Researcher: The surface this nanobody covers mixes helix, strand and loop on a CxxH/CxxC protein of the BA_5709 family, from Bacillaceae.

The target sequence is: MKYLIDHKQKLIHKTAYAGDACRFNETPLEEREVSHSKDDIDTLIKTKGYMVCENCYHSNSFIVK

The starting binder is: QVQLVETGGGSVQAGDSLTLSCAASERSNIYIVMGWYRQVPGKEREPVAALYGSSGRTNYADSVEGRFTISRDNAKNTMYLRMSSLKPEDTAVYYCAALALVTVDDPEPYWGQGTQVTVSS

Folding the sequences together gives this model.
Amino acid sequence: MKYLIDHKQKLIHKTAYAGDACRFNETPLEEREVSHSKDDIDTLIKTKGYMVCENCYHSNSFIVK
Amino acid sequence: QVQLVETGGGSVQAGDSLTLSCAASERSNIYIVMGWYRQVPGKEREPVAALYGSSGRTNYADSVEGRFTISRDNAKNTMYLRMSSLKPEDTAVYYCAALALVTVDDPEPYWGQGTQVTVSS
Repeated sequence: MKYLIDHKQKLIHKTAYAGDACRFNETPLEEREVSHSKDDIDTLIKTKGYMVCENCYHSNSFIVK
Repeated sequence: QVQLVETGGGSVQAGDSLTLSCAASERSNIYIVMGWYRQVPGKEREPVAALYGSSGRTNYADSVEGRFTISRDNAKNTMYLRMSSLKPEDTAVYYCAALALVTVDDPEPYWGQGTQVTVSS
């Protein structure tokens, strides 16, 4: 899995699902990085307060309109 | 382990207000979306309101928009549903629900036990 890390907003995107609604292009390139490491992503979430992007990690079966 | 616990249900009169609480057991940054569903016996569970974790965006069912407000307190890991101008048709069991990220790639739905709201004419 290929992840895009937005260090400015502290958000994790899945690059395969990222789109305009993710607004990751509003973050400067030097504050974004690509990672393939699930363990690194988990560490950011657990210890640094990062969140996953709701657009990239969204389940349609849970949605309220 | 993710656990969601609803409180605040009860019986009220039409026109009254009531606030439901949903206490979540895990830190707030794993909840991609949290929300409320309701169910009348014999009918399917229907969505009421949602609050998205990263954006803070909210969505409401048409039948409750303008009357209900979803909010959260991240320090307490608690989500709220403030229900105003209650109507008898709002009578239902209300469920707190969340889509939570237990592993990085596999978000899973979680549900509370439900709390009864009864609105009398």

Numbering runs sequentially along each chain. What is the evidence?

Modeller: Every structure and outcome here is computed rather than measured. Each variant is compared with the template, the best design so far.

Researcher: What about S to D at position 55 with L to M at position 101 in the binder?

Modeller: S55 in CDR2 hydrogen-bonds to target E54, and L101 in CDR3 packs against target V52 and Y57. The variant is computed to be unfavorable, with no reliable pose. Aspartate may repel E54, though methionine could also contribute.

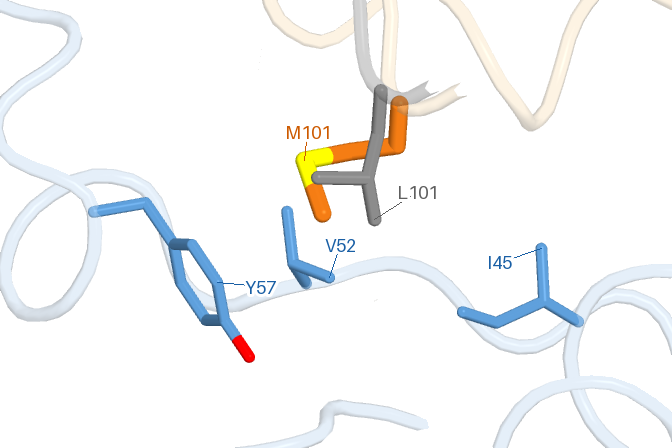
L to M at position 101 near target I45, V52 and Y57, with the old side chain gray, the new orange and target residues blue. The close-ups each come from a single predicted structure, whose polar contacts are dashed; only those that persist from model to model count as bonds in the text.

Researcher: And S to L at position 28 with G to M at position 53?

Modeller: Both graze target M51, and G53 also brushes target E54. The computed effect is neutral, so the template stays. Both new side chains remain peripheral, which probably explains the tolerance.

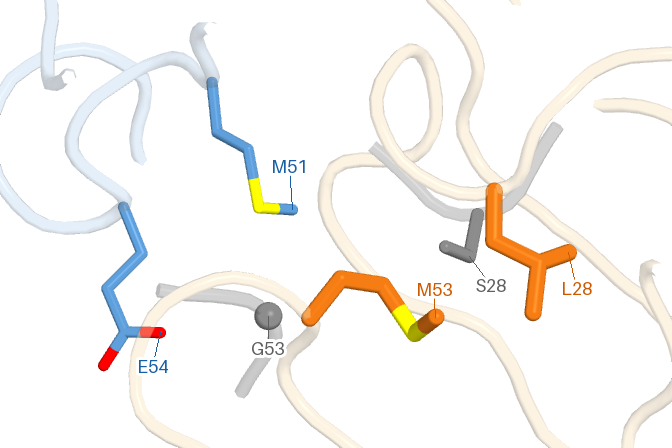
Substitutions S to L at position 28 and G to M at position 53, near target M51 and E54.

Researcher: R to D at position 27, Y to T at position 52 and D to S at position 105?

Modeller: R27 rests on target K46, and Y52 on target E54 and H58. D105 hydrogen-bonds to target Y3 and K14 and forms a salt bridge with K38. Together the substitutions are computed to be unfavorable, leaving no dependable pose. Lost charge pairing or aromatic packing could be responsible.

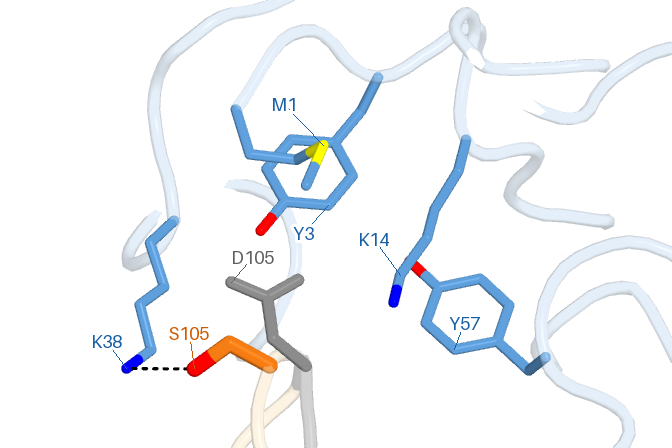
D to S at position 105, near target Y3, K14 and K38.

Researcher: N to L at position 59 with D to I at position 105?

Modeller: N59 hydrogen-bonds to the backbone of target V64, while D105 holds that polar cluster. This pair is computed to be unfavorable, and its placement is uncertain. Neither replacement side chain can hydrogen-bond, a plausible cost.

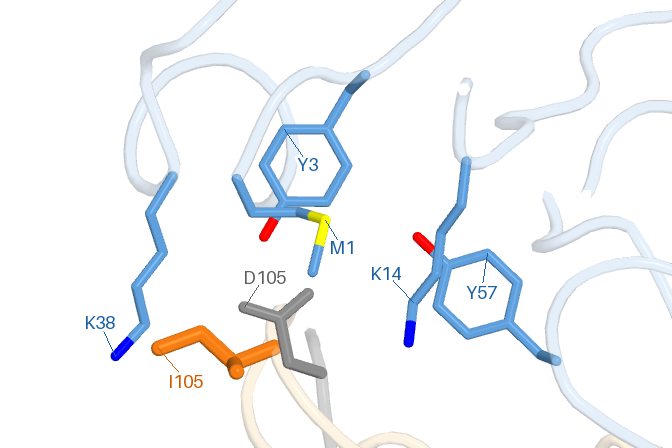
D to I at position 105, near target Y3, K14 and K38.

Researcher: S to V at position 55 with A to T at position 97?

Modeller: S55 bonds to target E54, and A97 touches target F62. The outcome is computed to be unfavorable, with no trustworthy pose. Valine lacks serine's hydroxyl, and threonine brings polarity to an aromatic contact; either might matter.

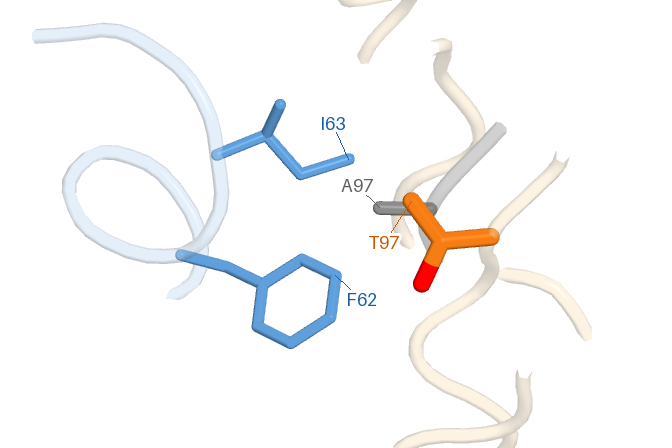
A to T at position 97, near target F62 and I63.

Researcher: V to M at position 104 with D to I at position 105?

Modeller: V104 nestles among target Y3, K38, I41 and D42, beside D105's salt bridge. The variant is computed to be unfavorable and finds no convincing pose. Every replacement of D105 so far shares this result, suggesting aspartate matters, although none is made alone.

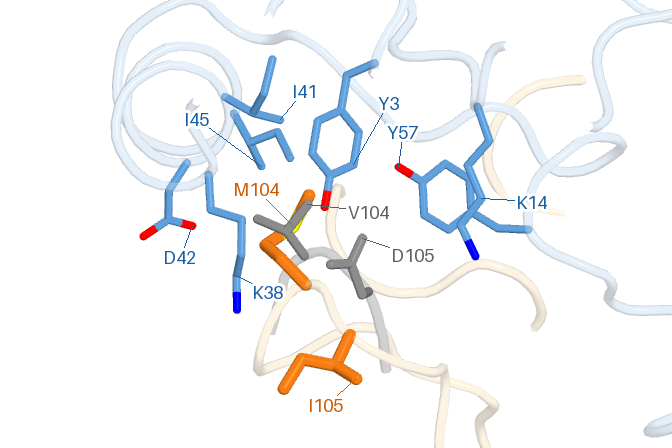
V to M at position 104 and D to I at position 105, near target Y3, K14, K38 and I41.

Researcher: G to I at position 35 with L to N at position 101?

Modeller: G35 scarcely reaches target F62, and L101 lies on target V52 and Y57. These are computed to be neutral, and neither is kept. I35 packs against F62, and N101 hydrogen-bonds to the target backbone at Y50 and V52. Binder N29 loses its bonds to target I45 and Y50, so gains and losses may cancel.

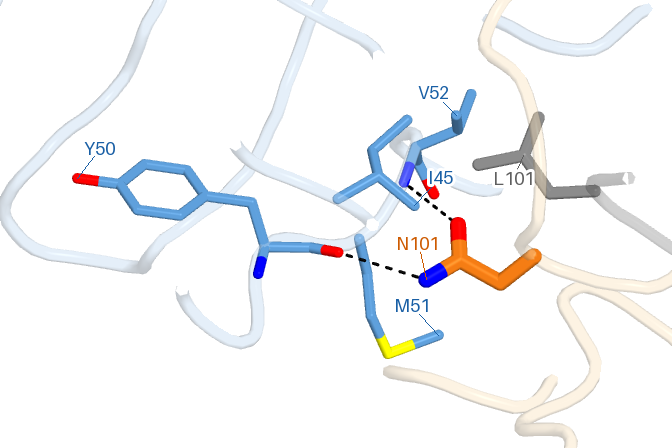
L to N at position 101 near target Y50, M51 and V52, with the old binder laid onto the new pose.

Researcher: I to L at position 30 with E to Y at position 108?

Modeller: I30 in CDR1 grazes target I45, while E108 in CDR3 has no steady partner. The pair is computed to be favorable and becomes the template. Their own contacts stay unchanged, so they don't explain it. Elsewhere, binder V104 gains contacts with target D42 and I45, while D105 loses its salt bridge.

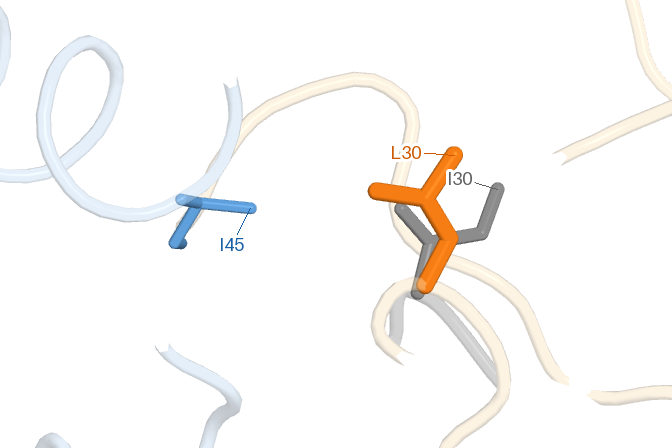
I to L at position 30, near target I45.

Researcher: S to T at position 28 with N to S at position 29?

Modeller: S28 brushes target M51, and N29 hydrogen-bonds to the target backbone at I45 and Y50. This is computed to be unfavorable. T28 stays peripheral, and S29 merely packs on M51, probably too short to bridge those backbone groups.

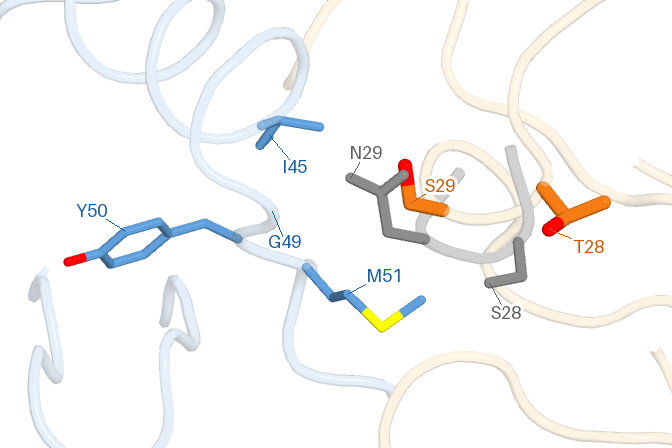
S to T at position 28 and N to S at position 29, near target I45, Y50 and M51.

Researcher: Y to F at position 52, G to M at position 53 and S to V at position 54?

Modeller: All three contact target E54, with G53 and S54 hydrogen-bonding to it; S54 also touches target M51. The computed result is essentially unchanged, so the template stands. F52 keeps its packing, M53 makes only glancing contact, and V54 adds target L11 while retaining a backbone bond. Added packing may offset lost hydrogen bonds.

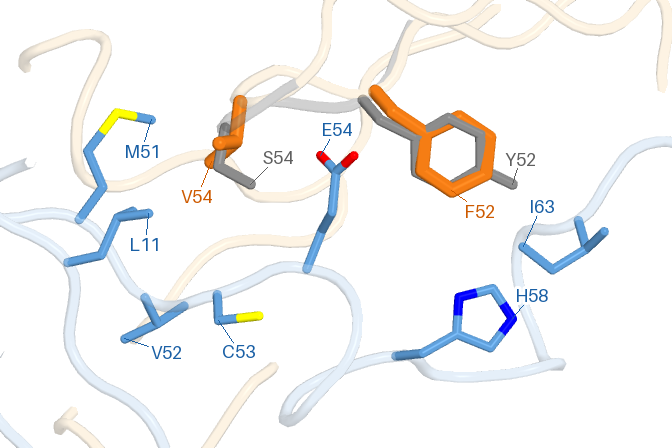
Y to F at position 52 and S to V at position 54, near target L11, M51 and E54.

Researcher: R to N at position 57 with P to L at position 107?

Modeller: Binder R57 only skims target E54, and P107 has no steady contact. Computed to be favorable, this variant becomes the template. N57 has no lasting partner, but L107 packs against target Y57, as does binder L101 once more. Covering that ring with nonpolar side chains plausibly helps, though neither substitution is isolated.

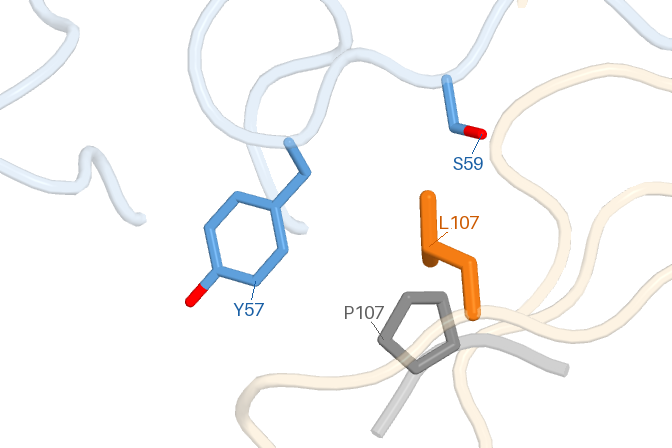
P to L at position 107, near target Y57 and S59.

Researcher: G to Y at position 53 with N to K at position 59?

Modeller: G53 now grazes target M51 and E54, and N59 packs on target V64. The combination is computed to be unfavorable. Y53 gains nothing, K59 lies against target K65, and binder D105 loses target K14. Neighboring positive charges may be part of the cost.

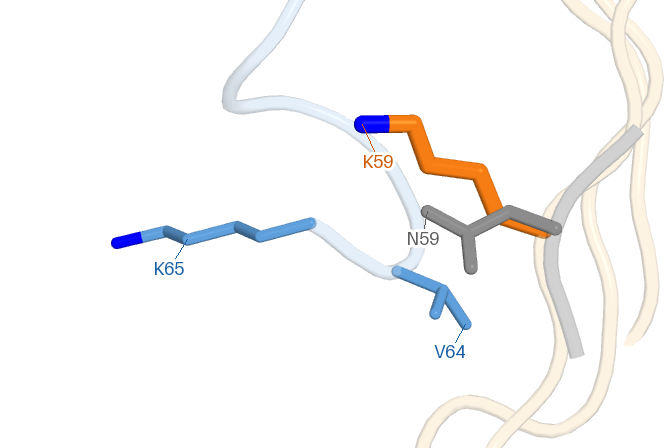
N to K at position 59, near target V64 and K65.

Researcher: L to Y at position 30, A to W at position 50 and A to F at position 98?

Modeller: Each makes light contact: L30 with target I45, A50 with target I63 and V64, and A98 with target F62. The set is computed to be unfavorable. Y30 packs on target I45 and K46, and W50 on I63, while F98 finds no steady partner. Binder R27 and N29 lose contacts, so the added bulk may displace CDR1.

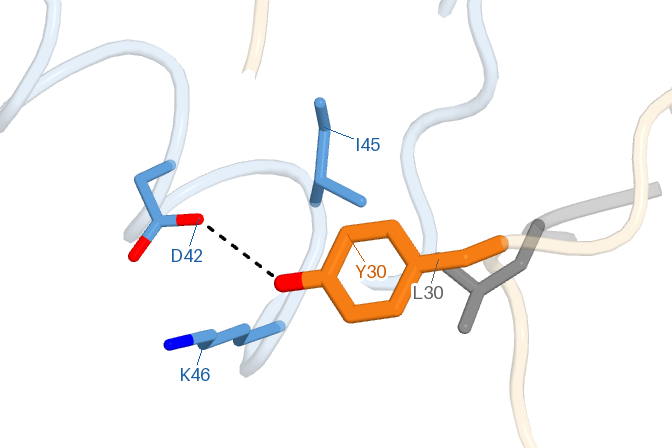
L to Y at position 30, near target D42, I45 and K46.

Researcher: I to L at position 32 with N to G at position 59?

Modeller: I32 sits against target V52 and E54, and N59 against target V64. These too are computed to be unfavorable. L32 keeps the same partners, but G59 hardly reaches V64, and binder D105 loses target K14. Removing the side chain at 59 may loosen the fit.

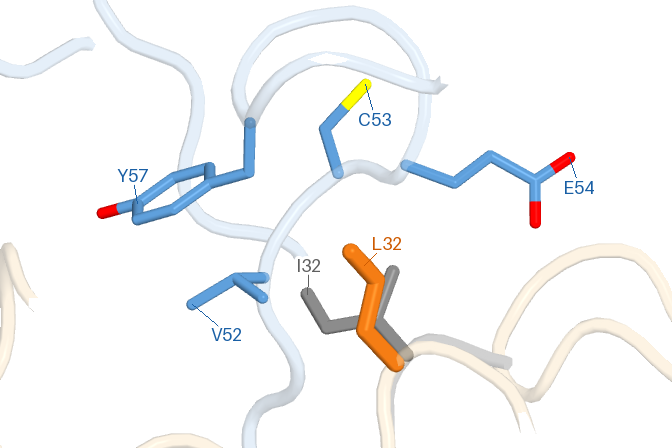
I to L at position 32, near target V52, E54 and Y57.

Researcher: G to M at position 53, S to V at position 54 and A to V at position 97?

Modeller: G53 is peripheral, S54 touches target L11 and M51 and bonds to target E54, and A97 meets target F62. The trio is computed to be favorable and becomes the template. M53 stays peripheral, V54 packs on L11, M51 and E54 with a backbone bond to E54, and V97 packs on F62. Fuller nonpolar packing is a likely reason. The first two were neutral alongside F52 on an earlier template, so the credit remains unresolved.

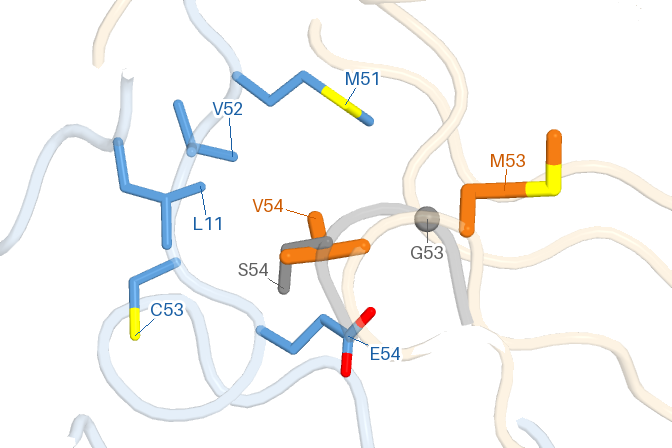
G to M at position 53 and S to V at position 54, near target L11, M51 and E54.

Researcher: L to D at position 30 with Y to N at position 52?

Modeller: L30 grazes target I45. Y52 now packs on target E54 and N60 and hydrogen-bonds to the backbone of target I63. The variant is computed to be strongly unfavorable, with no reliable pose. Asparagine probably cannot span tyrosine's contacts, and aspartate may suit the nonpolar I45 poorly.

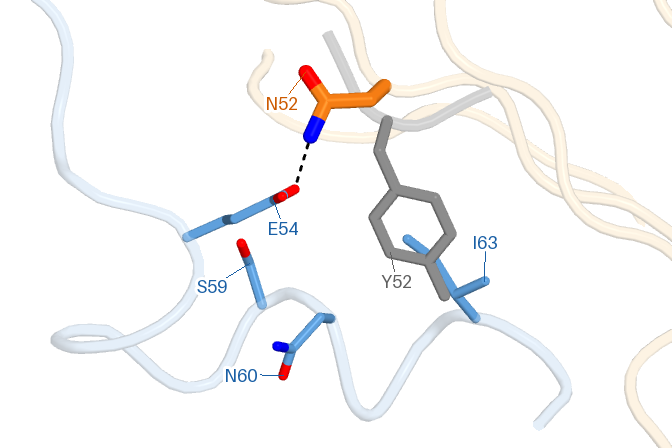
Y to N at position 52, near target E54, N60 and I63.

Researcher: Y to F at position 52, L to Y at position 101 and L to G at position 107?

Modeller: Y52 has those same contacts, L101 covers target I45, V52 and Y57, and L107 covers target Y57 and S59. This is computed to be highly unfavorable. F52 retains only E54, Y101 loses I45, and G107 has no steady contact. All could contribute; phenylalanine was tolerated earlier, when Y52 had no bond to I63 to lose.

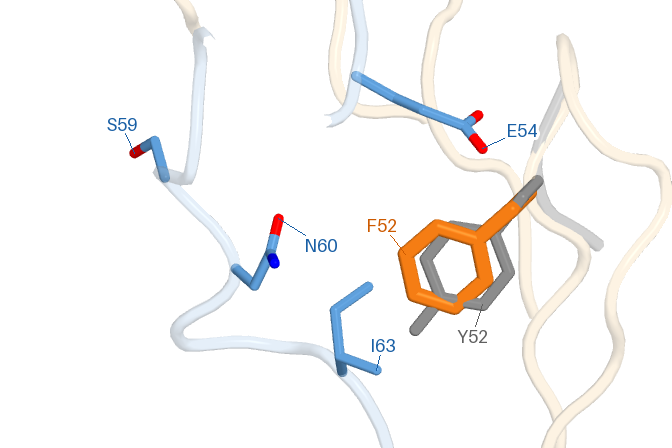
Y to F at position 52, near target E54, N60 and I63.

Researcher: Which design is best overall?

Modeller: The template carrying L30, M53, V54, N57, V97, L107 and Y108. It is computed to be far more favorable than the start, with a moderately confident interface.

Its sequence is: QVQLVETGGGSVQAGDSLTLSCAASERSNLYIVMGWYRQVPGKEREPVAALYMVSGNTNYADSVEGRFTISRDNAKNTMYLRMSSLKPEDTAVYYCVALALVTVDDLYPYWGQGTQVTVSS

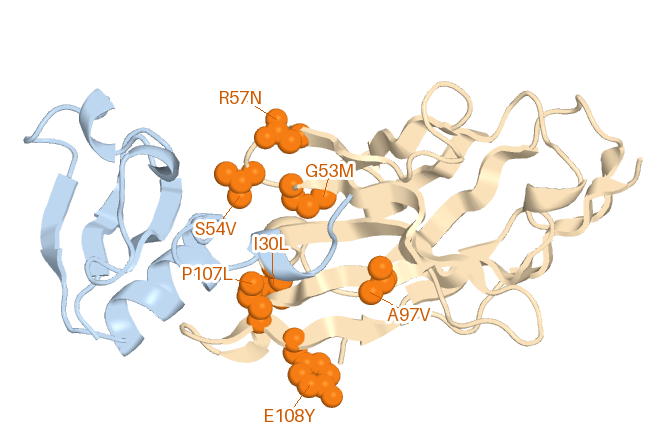
The final complex, with the target pale blue, the binder pale orange and side chains that differ from the start as orange spheres.

Researcher: What does this target want from a binder?

Modeller: The predictions favor nonpolar side chains over its hydrophobic patches: binder V54 on target L11 and M51, V97 and L99 on target F62, L101 and L107 around target Y57, and V104 by target I41. They also favor well-placed polar groups: binder N29 against the target backbone at I45 and Y50, Y52 reaching target I63, S55 on target E54, and D105 among target Y3, K14 and K38.

Judging from combined substitutions, they argue against acid beside target E54, lysine beside target K65, shortening binder residues 29, 52 or 107, replacing D105, and adding aromatics at 30, 50 and 98 together.